Scientist: One arginine stands out on this target: it sits on a helix, and two aspartates of the starting binder reach it. The target is the SnoaL-like domain-containing protein from Euzebya, possibly one domain of it, and the binder is a nanobody.
Target sequence: MTDLAAIREVEQVFVTYFDRVDAKDPEGAAAVFAEDARIDIMTGRVVEGRDAYARTLAAVLGQYGRTSHHVSNFQVTVDGDRAELMAYVDAVHRMKSDGRIWQLWARIVDVLERRDGEWTVVEHTLHGVDSEPPWDAIPDDWYPGHPDRPFADTAS
Starting nanobody: EVQLVESGGGTVQPGGSLRLSCEVSGTSDYNFVYGWDRQAPGKQRELVATIFGEDIMYYADSVKGRFAISRDKDKNTVYLEMNNLKPEDTAVYYCDVIVFDEKKGRATISWGQGTQVTVSS

Predicted structure:
């Protein structure tokens, strides 16, 4: 039986998440994740846990002025206390360093669990589709958390 | 093994200042997202500030304009300058670092043991 209320609740998790990202609230945004969540937002690199992710997100957001994340095209499957989600994300970032715009088109693929009546993200995978400027034209100082550039690579 | 040693905590009057230090050892070149968290009695740990590289900083709204995070690469040390301290800043302050293990492809957080900051009249 399709549980439309549960589907709406799962969708709302991501509406809330991106609203908090755009509000520059990395702790609030990270709160949608389980304490032990597996989060892959750097190409093949997994951030383990809500606390590490909040720090990662704070670092990423620190390089942006205003951002706008639109999530759409939800595809949700609910089976009891487990849900799977795919959605599209269109993300616009104003860079603090030079005032230019970076546009990211992406998909998210997530697994959620309902714990104590609340849906929590336990697995999150971001798949980059394209960007403007293109990945290979993104300045090194724009995005220390760029999917193809690890946080650790700032040595001079 | 990553080790984080905080110092500089203490007791000050409202409006006072403190400088916290965190010496980081046992890290590789890829771990440079540093931060400070705090935990007040009966409350959850909250993010205070982060620094990525030398000049990409994030501050919680509650401390913005009063606190400044900085880093000394030569000493592998992270600082938190705390000015115009208020009673609500009373907490144990923890240093942290994101450690990325290239072999495992994972990023995790390591914490110090904490240093007490008390702001009391």
């Amino acid at each position: 039986m399709t549980d439309l209320a549960a589907i709406r609740e799962v969708e709302q998790v991501f509406v809330t998440y991106f609203d908090r990202v755009d509000a520059k609230d990395p702790e609030g945004a990270a709160a949608v994740f389980a304490e032990d969540a597996r989060i892959d937002i750097m190409t093949g690199r997994v951030v383990e846990g809500r606390d590490a992710y909040a720090r990662t997100l704070a670092a990423v957001l620190g390089q942006y002025g205003r951002t706008s994340h639109h999530v759409s095209n939800f595809q949700v499957t609910v089976d009891g206390d487990r849900a799977e989600l795919m959605a599209y994300v269109d993300a616009v970032h104003r860079m603090k360093s030079d005032g230019r715009i970076w546009q990211l088109w992406a998909r998210i693929v997530d697994v959620l669990e309902r714990r104590d009546g609340e849906w929590t993200v336990v697995e999150h995978t971001l798949h980059g589709v394209d960007s403007e400027p293109p990945w290979d034209a993104i300045p090194d100082d724009w995005y220390p958390g760029h999917p193809d550039r690890p946080f650790a690579d700032t040595a001079s | 093994e990553v080790q984080l040693v905080e110092s500089g905590g203490g007791t000050v009057q409202p409006g006072g200042s403190l400088r916290l230090s965190c010496e980081v050892s046992g890290t590789s070149d890829y771990n440079f997202v540093y931060g400070w968290d705090r935990q007040a009695p009966g409350k959850q740990r909250e993010l205070v500030a982060t620094i990525f590289g030398e000049d990409i900083m994030y501050y919680a709204d509650s401390v913005k304009g009063r606190f400044a995070i900085s880093r000394d690469k030569d000493k592998n040390t992270v600082y938190l300058e705390m000015n115009n301290l208020k009673p609500e800043d009373t907490a144990v302050y923890y240093c942290d670092v994101i450690v990325f293990d290239e072999k495992k492809g994972r990023a995790t957080i390591s914490w110090g043991q904490g240093t007490q900051v008390t702001v009391s009249s």
Both chains are numbered sequentially, not by an antibody scheme. What does the starting interface look like?

Colleague: That arginine is the target's Arg55, and the binder's Asp37 (framework) and Asp96 (CDR3) both form salt bridges with it. Alongside it, the binder's Val33, Phe52, Ile56 and Tyr58 cover a mostly nonpolar helical patch around the target's Ala58, Ala59 and Gly62. CDR3 also runs along the target loop from Arg45 to Glu48, pairing backbone to backbone. One caution: the structures and binding outcomes we discuss are all computed, and none has been measured.

Scientist: The first trial is V33F, in CDR1. In the computational model, does it tighten or loosen the complex?

Colleague: It tightens the modelled complex, so Phe33 is carried forward. Val33 touches only the target's Ala59; Phe33 packs on Thr56, Ala59 and Pro144. The larger ring probably covers more nonpolar surface. The pose also shifts, and the binder's Asp29 gains a salt bridge with the target's Arg45.

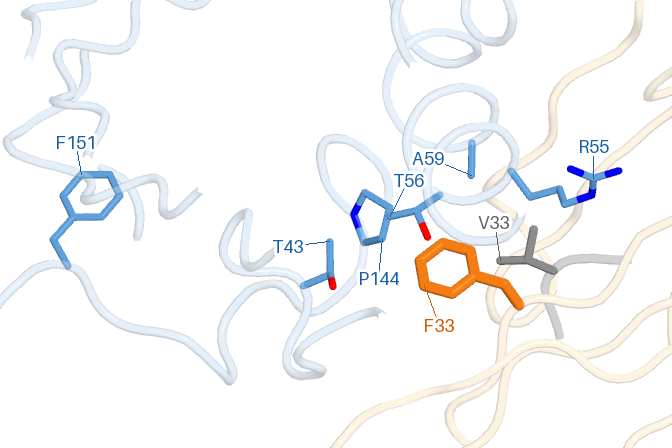
Close-up of V33F, with the old side chain gray, the new one orange and target residues including Thr56, Ala59 and Pro144 blue. Here and below, any dashes link polar atoms that lie close in one sampled model; the description keeps to bonds found in a majority of the models.

Scientist: Next is T50S/I56L/A107F, two replacements in CDR2 and one in CDR3. Where does this variant stand relative to the incumbent in predicted binding?

Colleague: Far behind it, so the incumbent stays. Thr50 packs on the target's Ala59, Ile56 on Ala59, Gln63, Asp141 and Pro144, and Ala107 lies against Arg45 and Val47 while its backbone pairs with Val46 and Glu48. With all three replaced, the model finds no dependable pose. Phe107 may be too bulky beside that loop, but the trial can't separate the three.

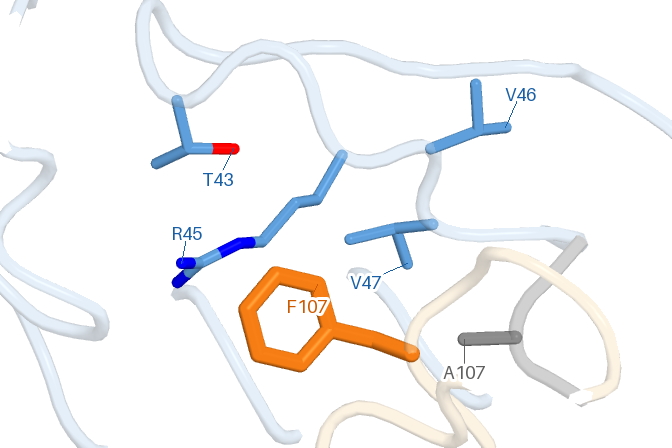
Close-up of A107F, with the target's Thr43, Arg45, Val46 and Val47.

Scientist: G105R, in CDR3: keep or toss, binding-wise?

Colleague: Toss; predicted binding is far worse. Gly105 has only a marginal contact with the target's Val46, and the arginine variant gives no reliable placement. A likely factor is that the new positive charge arrives close to the target's Arg45, with nothing added to offset it.

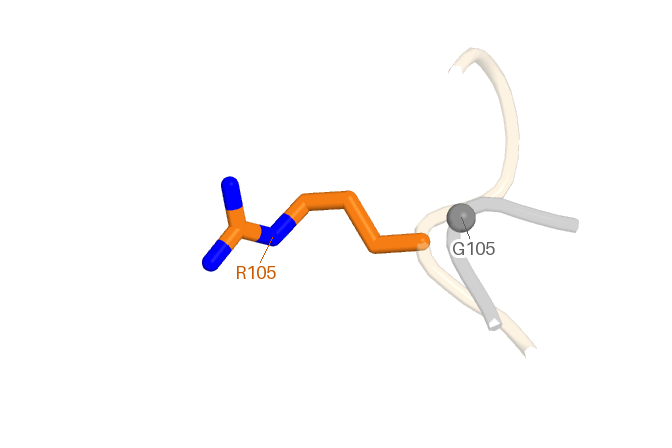
Close-up of G105R, with the variant laid onto the earlier design's pose and no target residue near enough to be drawn.

Scientist: Is I56P/D96Q/K104G an upgrade?

Colleague: No, a large downgrade by prediction, and it isn't adopted. In the incumbent, Ile56 packs on the helical patch, Asp96 holds Arg55 through a salt bridge, and Lys104 does the same with the target's Glu48. Glutamine and glycine carry no charge, so both salt bridges are presumably lost. The complex has no trustworthy pose, and the blame can't be divided among the three.

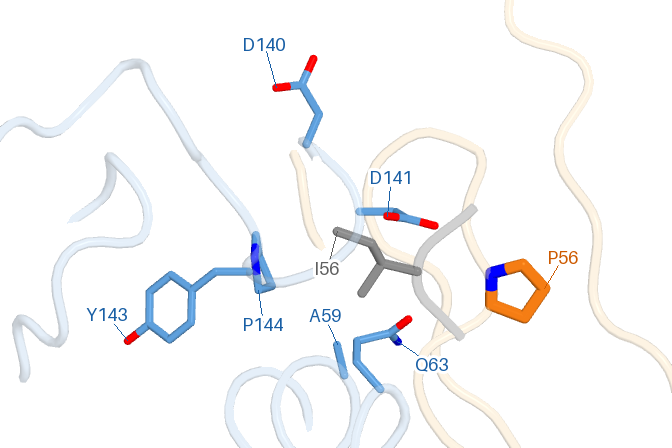
Close-up of I56P, with the variant laid onto the earlier design's pose near the target's Ala59, Gln63, Asp141 and Pro144.

Scientist: Would Y30R, in CDR1, be considered an affinity-maturing change?

Colleague: No, it is predicted to erode affinity badly. Tyr30 has no steady contact with the target, so the contacts don't explain the size of the drop. One possibility is that another positive charge is unwelcome near the target's Arg45, which neighbouring Asp29 engages. The incumbent is unchanged.

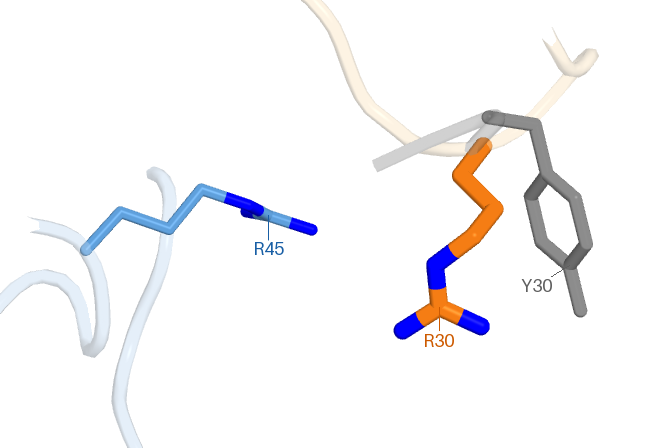
Close-up of Y30R, with the target's Arg45.

Scientist: Characterise the binding outcome of Y58V, in CDR2.

Colleague: Severely impaired binding, according to the model, so Tyr58 stays. Its side chain packs on the target's Pro26, Ala58 and Gly62. Valine is much smaller and has no ring, so it probably can't cover that surface, and no convincing pose comes out.

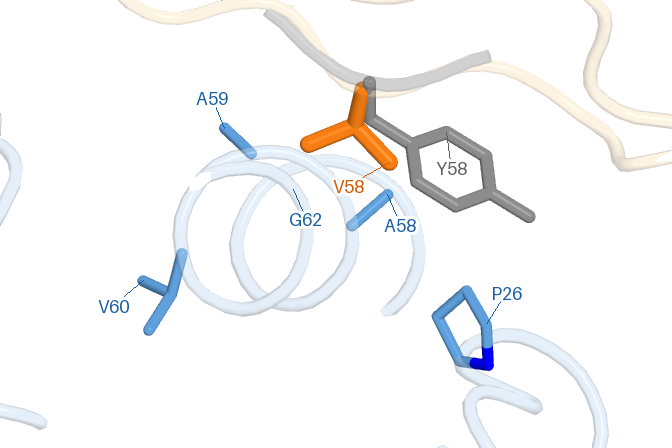
Close-up of Y58V, with the variant laid onto the earlier design's pose near the target's Pro26, Ala58 and Gly62.

Scientist: Now R106H, in CDR3. Does it tighten or loosen the modelled complex?

Colleague: It loosens it, by a large margin, and is dropped. Arg106 uses its side chain to hydrogen-bond to the backbone of the target's Asp36, and it packs on Arg38 and Glu48. Histidine is shorter and mostly neutral, so it likely loses both the reach and the attraction to Glu48. Its pose can't be relied on.

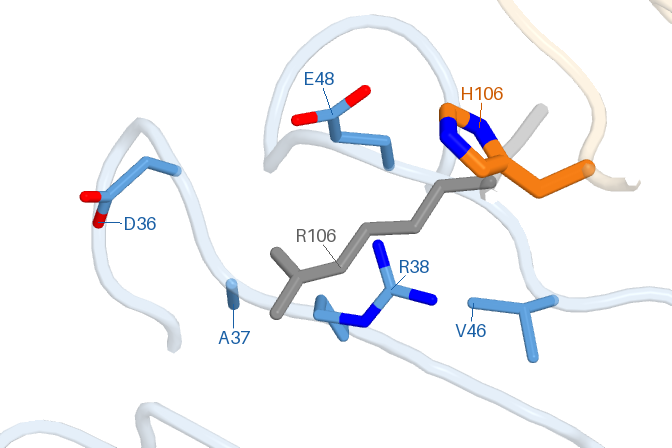
Close-up of R106H, with target residues including Asp36, Arg38 and Glu48.

Scientist: And D29T, in CDR1: where does it stand against the incumbent?

Colleague: Far behind, by prediction, and the incumbent holds. Asp29 forms a salt bridge with the target's Arg45. Threonine has no charge to offer in return, which plausibly accounts for some of the loss. Again the model can't settle on a pose.

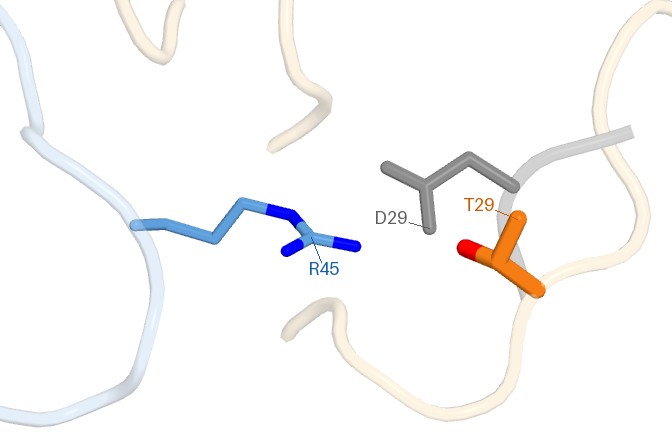
Close-up of D29T, with the variant laid onto the earlier design's pose near the target's Arg45.

Scientist: F33G/I56N/A107L changes CDR1, CDR2 and CDR3 together. Keep or toss?

Colleague: Keep; predicted binding improves by a large margin, and all three replacements are carried forward. Phe33's packing disappears, but the backbone of Gly33 hydrogen-bonds to Arg55. The Asn56 side chain hydrogen-bonds to the backbone of the target's Ala59 and packs on Gly62 and Gln63. Leu107 keeps its predecessor's contacts with Arg45 to Glu48. The pose shifts too, and Ile98 regains packing on Arg55. Polar Asn56 may suit the exposed backbone there, but this trial gives no single replacement the credit.

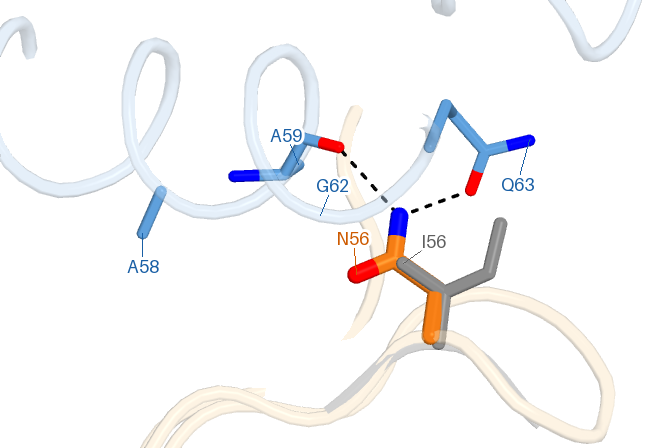
Close-up of I56N, with the old binder laid onto the new pose near the target's Ala58, Ala59, Gly62 and Gln63.

Scientist: Is F52W, in CDR2, an upgrade?

Colleague: No, more of a sidegrade: predicted binding is about the same, and Phe52 stays. Phe52 packs on the target's Ala59 and Pro144, while Trp52 keeps only Ala59. Both are large aromatics, which may be why the swap matters so little.

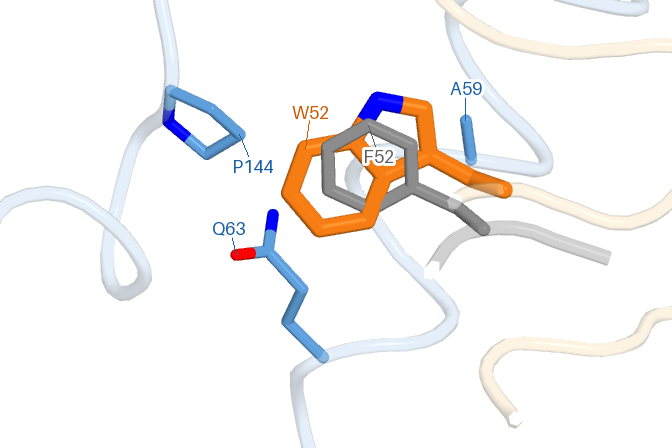
Close-up of F52W, with the target's Ala59, Gln63 and Pro144.

Scientist: Would I109V, near the end of CDR3, be considered affinity-maturing?

Colleague: Yes, the model expects it to mature affinity, so Val109 joins the incumbent. Valine packs on the same target residues as isoleucine did, Asp51, Ala52 and Arg55, and the binder's Thr50 even loses its contact with Arg55. The contacts therefore don't explain the gain. A slightly slimmer side chain may simply fit better.

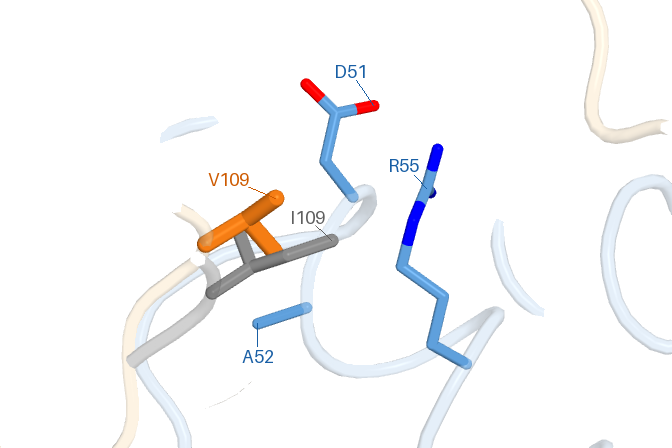
Close-up of I109V, with the target's Asp51, Ala52 and Arg55.

Scientist: Characterise the binding outcome of N56S.

Colleague: Impaired binding, in the prediction, so Asn56 remains. Asparagine's hydrogen bond to the backbone of Ala59 and its packing on Gly62 both go; Ser56 packs on Gln63 instead. Serine is polar but shorter, so it probably can't make the same reach. New contacts from the binder's Phe32, Leu47 and Thr50 don't appear to make up for it.

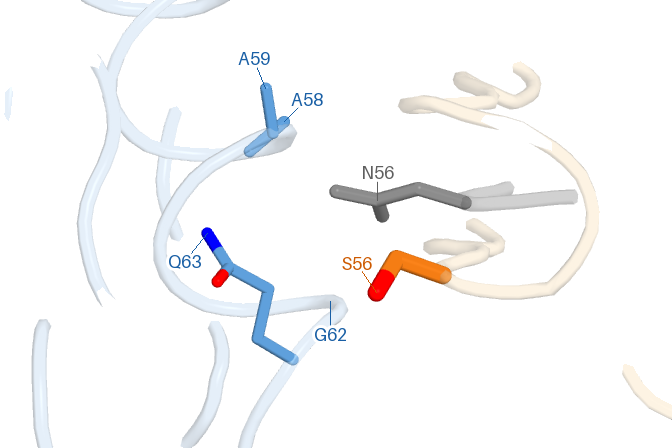
Close-up of N56S, with the target's Ala58, Ala59, Gly62 and Gln63.

Scientist: F52W/F100E/G105R combines one CDR2 replacement with two in CDR3. Does it tighten or loosen the complex?

Colleague: Neither; the modelled binding is about level, and the incumbent stays. Trp52 still packs on Ala59. Phe100, which packs on the target's Arg45, becomes a glutamate that forms a salt bridge with it. Arg105 sits near Arg45 as well, but gains a salt bridge with the target's Asp148. Against that, Lys104 loses its salt bridge with Glu48. The new charge pairs may roughly balance the losses.

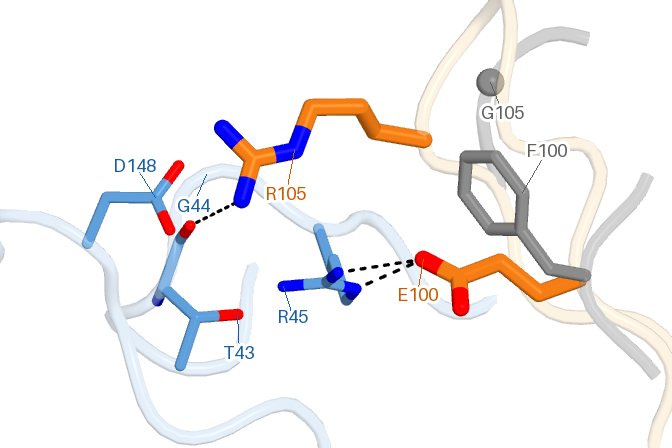
Close-up of G105R and F100E, with the old binder laid onto the new pose near the target's Arg45 and Asp148.

Scientist: Where does Y58F stand relative to the incumbent?

Colleague: Behind it, by prediction, so Tyr58 is kept. Phe58 still packs on Pro26 and Ala58 and adds the target's Lys24, so its own contacts don't explain the drop. Elsewhere, Asn56 loses its hydrogen bond to Ala59 and Val109 its packing on Arg55. The ring alone seems not to be enough here.

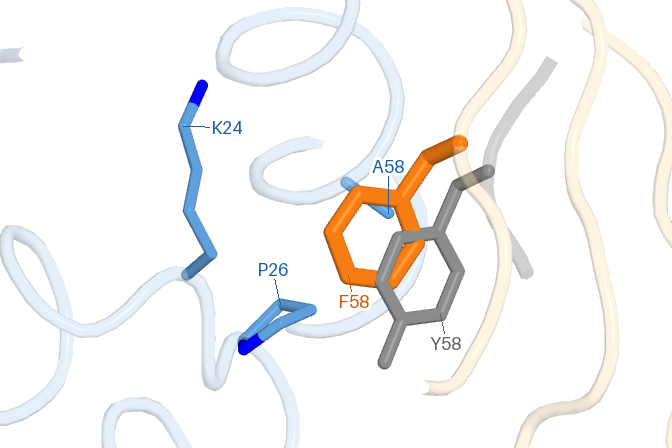
Close-up of Y58F, with the target's Lys24, Pro26 and Ala58.

Scientist: F100E on its own: keep or toss?

Colleague: Toss; predicted binding worsens. Glu100 packs on Arg45 and forms a salt bridge with it, yet Lys104 loses its salt bridge with Glu48, Arg106 its packing on Val46, and Val109 its packing on Asp51. The new charge pair probably doesn't repay those losses.

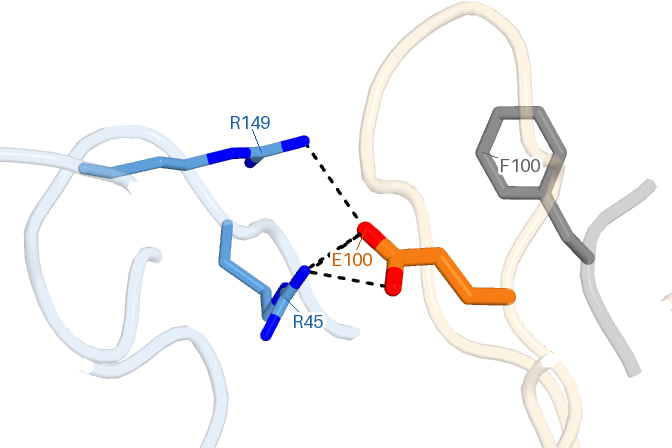
Close-up of F100E, with the target's Arg45 and Arg149.

Scientist: Is G33F, which puts phenylalanine back in CDR1, an upgrade?

Colleague: No, a large downgrade in the model, and Gly33 stays. Gly33 currently has no steady target contact, and with phenylalanine there the pose is no longer dependable. Phe33 did well in an earlier pose, but the binder has since shifted, and there is probably no room for the ring now.

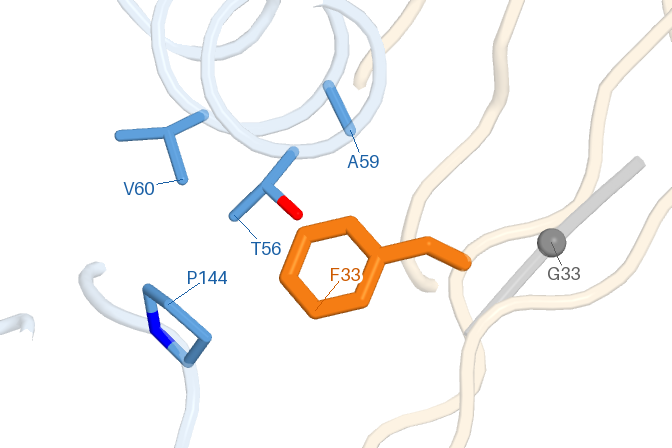
Close-up of G33F, with the target's Thr56, Ala59, Val60 and Pro144.

Scientist: And G33F/F52W/G105R: would that be affinity-maturing?

Colleague: No, it is predicted to erode affinity severely, and nothing is carried forward. Phe33 alone is already that damaging in this incumbent, so it may suffice to explain the result. The effects of Trp52 and Arg105 can't be read from this trial, since no firm pose emerges.

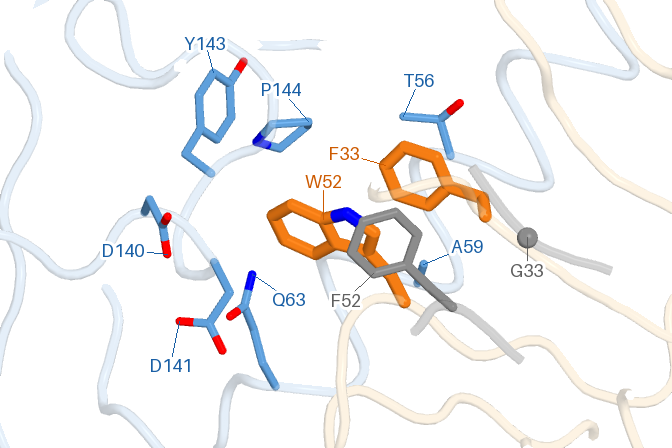
Close-up of F52W and G33F, with target residues including Thr56, Ala59, Gln63 and Pro144.

Scientist: Which design is best overall, then?

Colleague: The I109V variant, which differs from the start by V33G/I56N/A107L/I109V and is predicted to bind far better.
Best design: EVQLVESGGGTVQPGGSLRLSCEVSGTSDYNFGYGWDRQAPGKQRELVATIFGEDNMYYADSVKGRFAISRDKDKNTVYLEMNNLKPEDTAVYYCDVIVFDEKKGRLTVSWGQGTQVTVSS

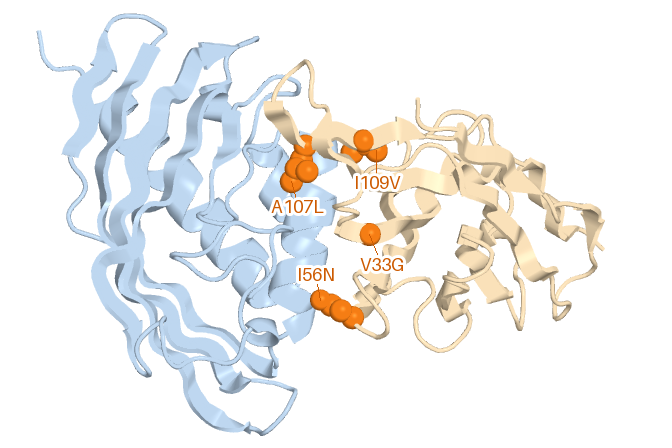
The whole final complex, with the target pale blue, the binder pale orange and the side chains that differ from the start as orange spheres.

Scientist: What does this target want from a binder?

Colleague: The predictions favor negative charge facing Arg55, from Asp37 and Asp96, though Asp37 is never varied and Asp96 only alongside others. Against the helical patch they favor tyrosine at 58, where phenylalanine is worse and valine far worse, and a large aromatic at 52. At 56 they favor asparagine, which reaches the Ala59 backbone better than serine.

Along the Arg45 to Glu48 loop, they favor Arg106 over histidine, with Lys104 a plausible partner for Glu48. Leu107 belongs to the best design, but its own share is untested. Valine at 109 is preferred to isoleucine.

As for what to avoid, the model disfavors a bulky ring at 33 in the current pose, arginine at 30, and glutamate at 100 by itself. Arginine at 105 fares very badly alone in an earlier incumbent, yet is tolerated alongside Trp52 and Glu100, so that warning depends on its neighbours.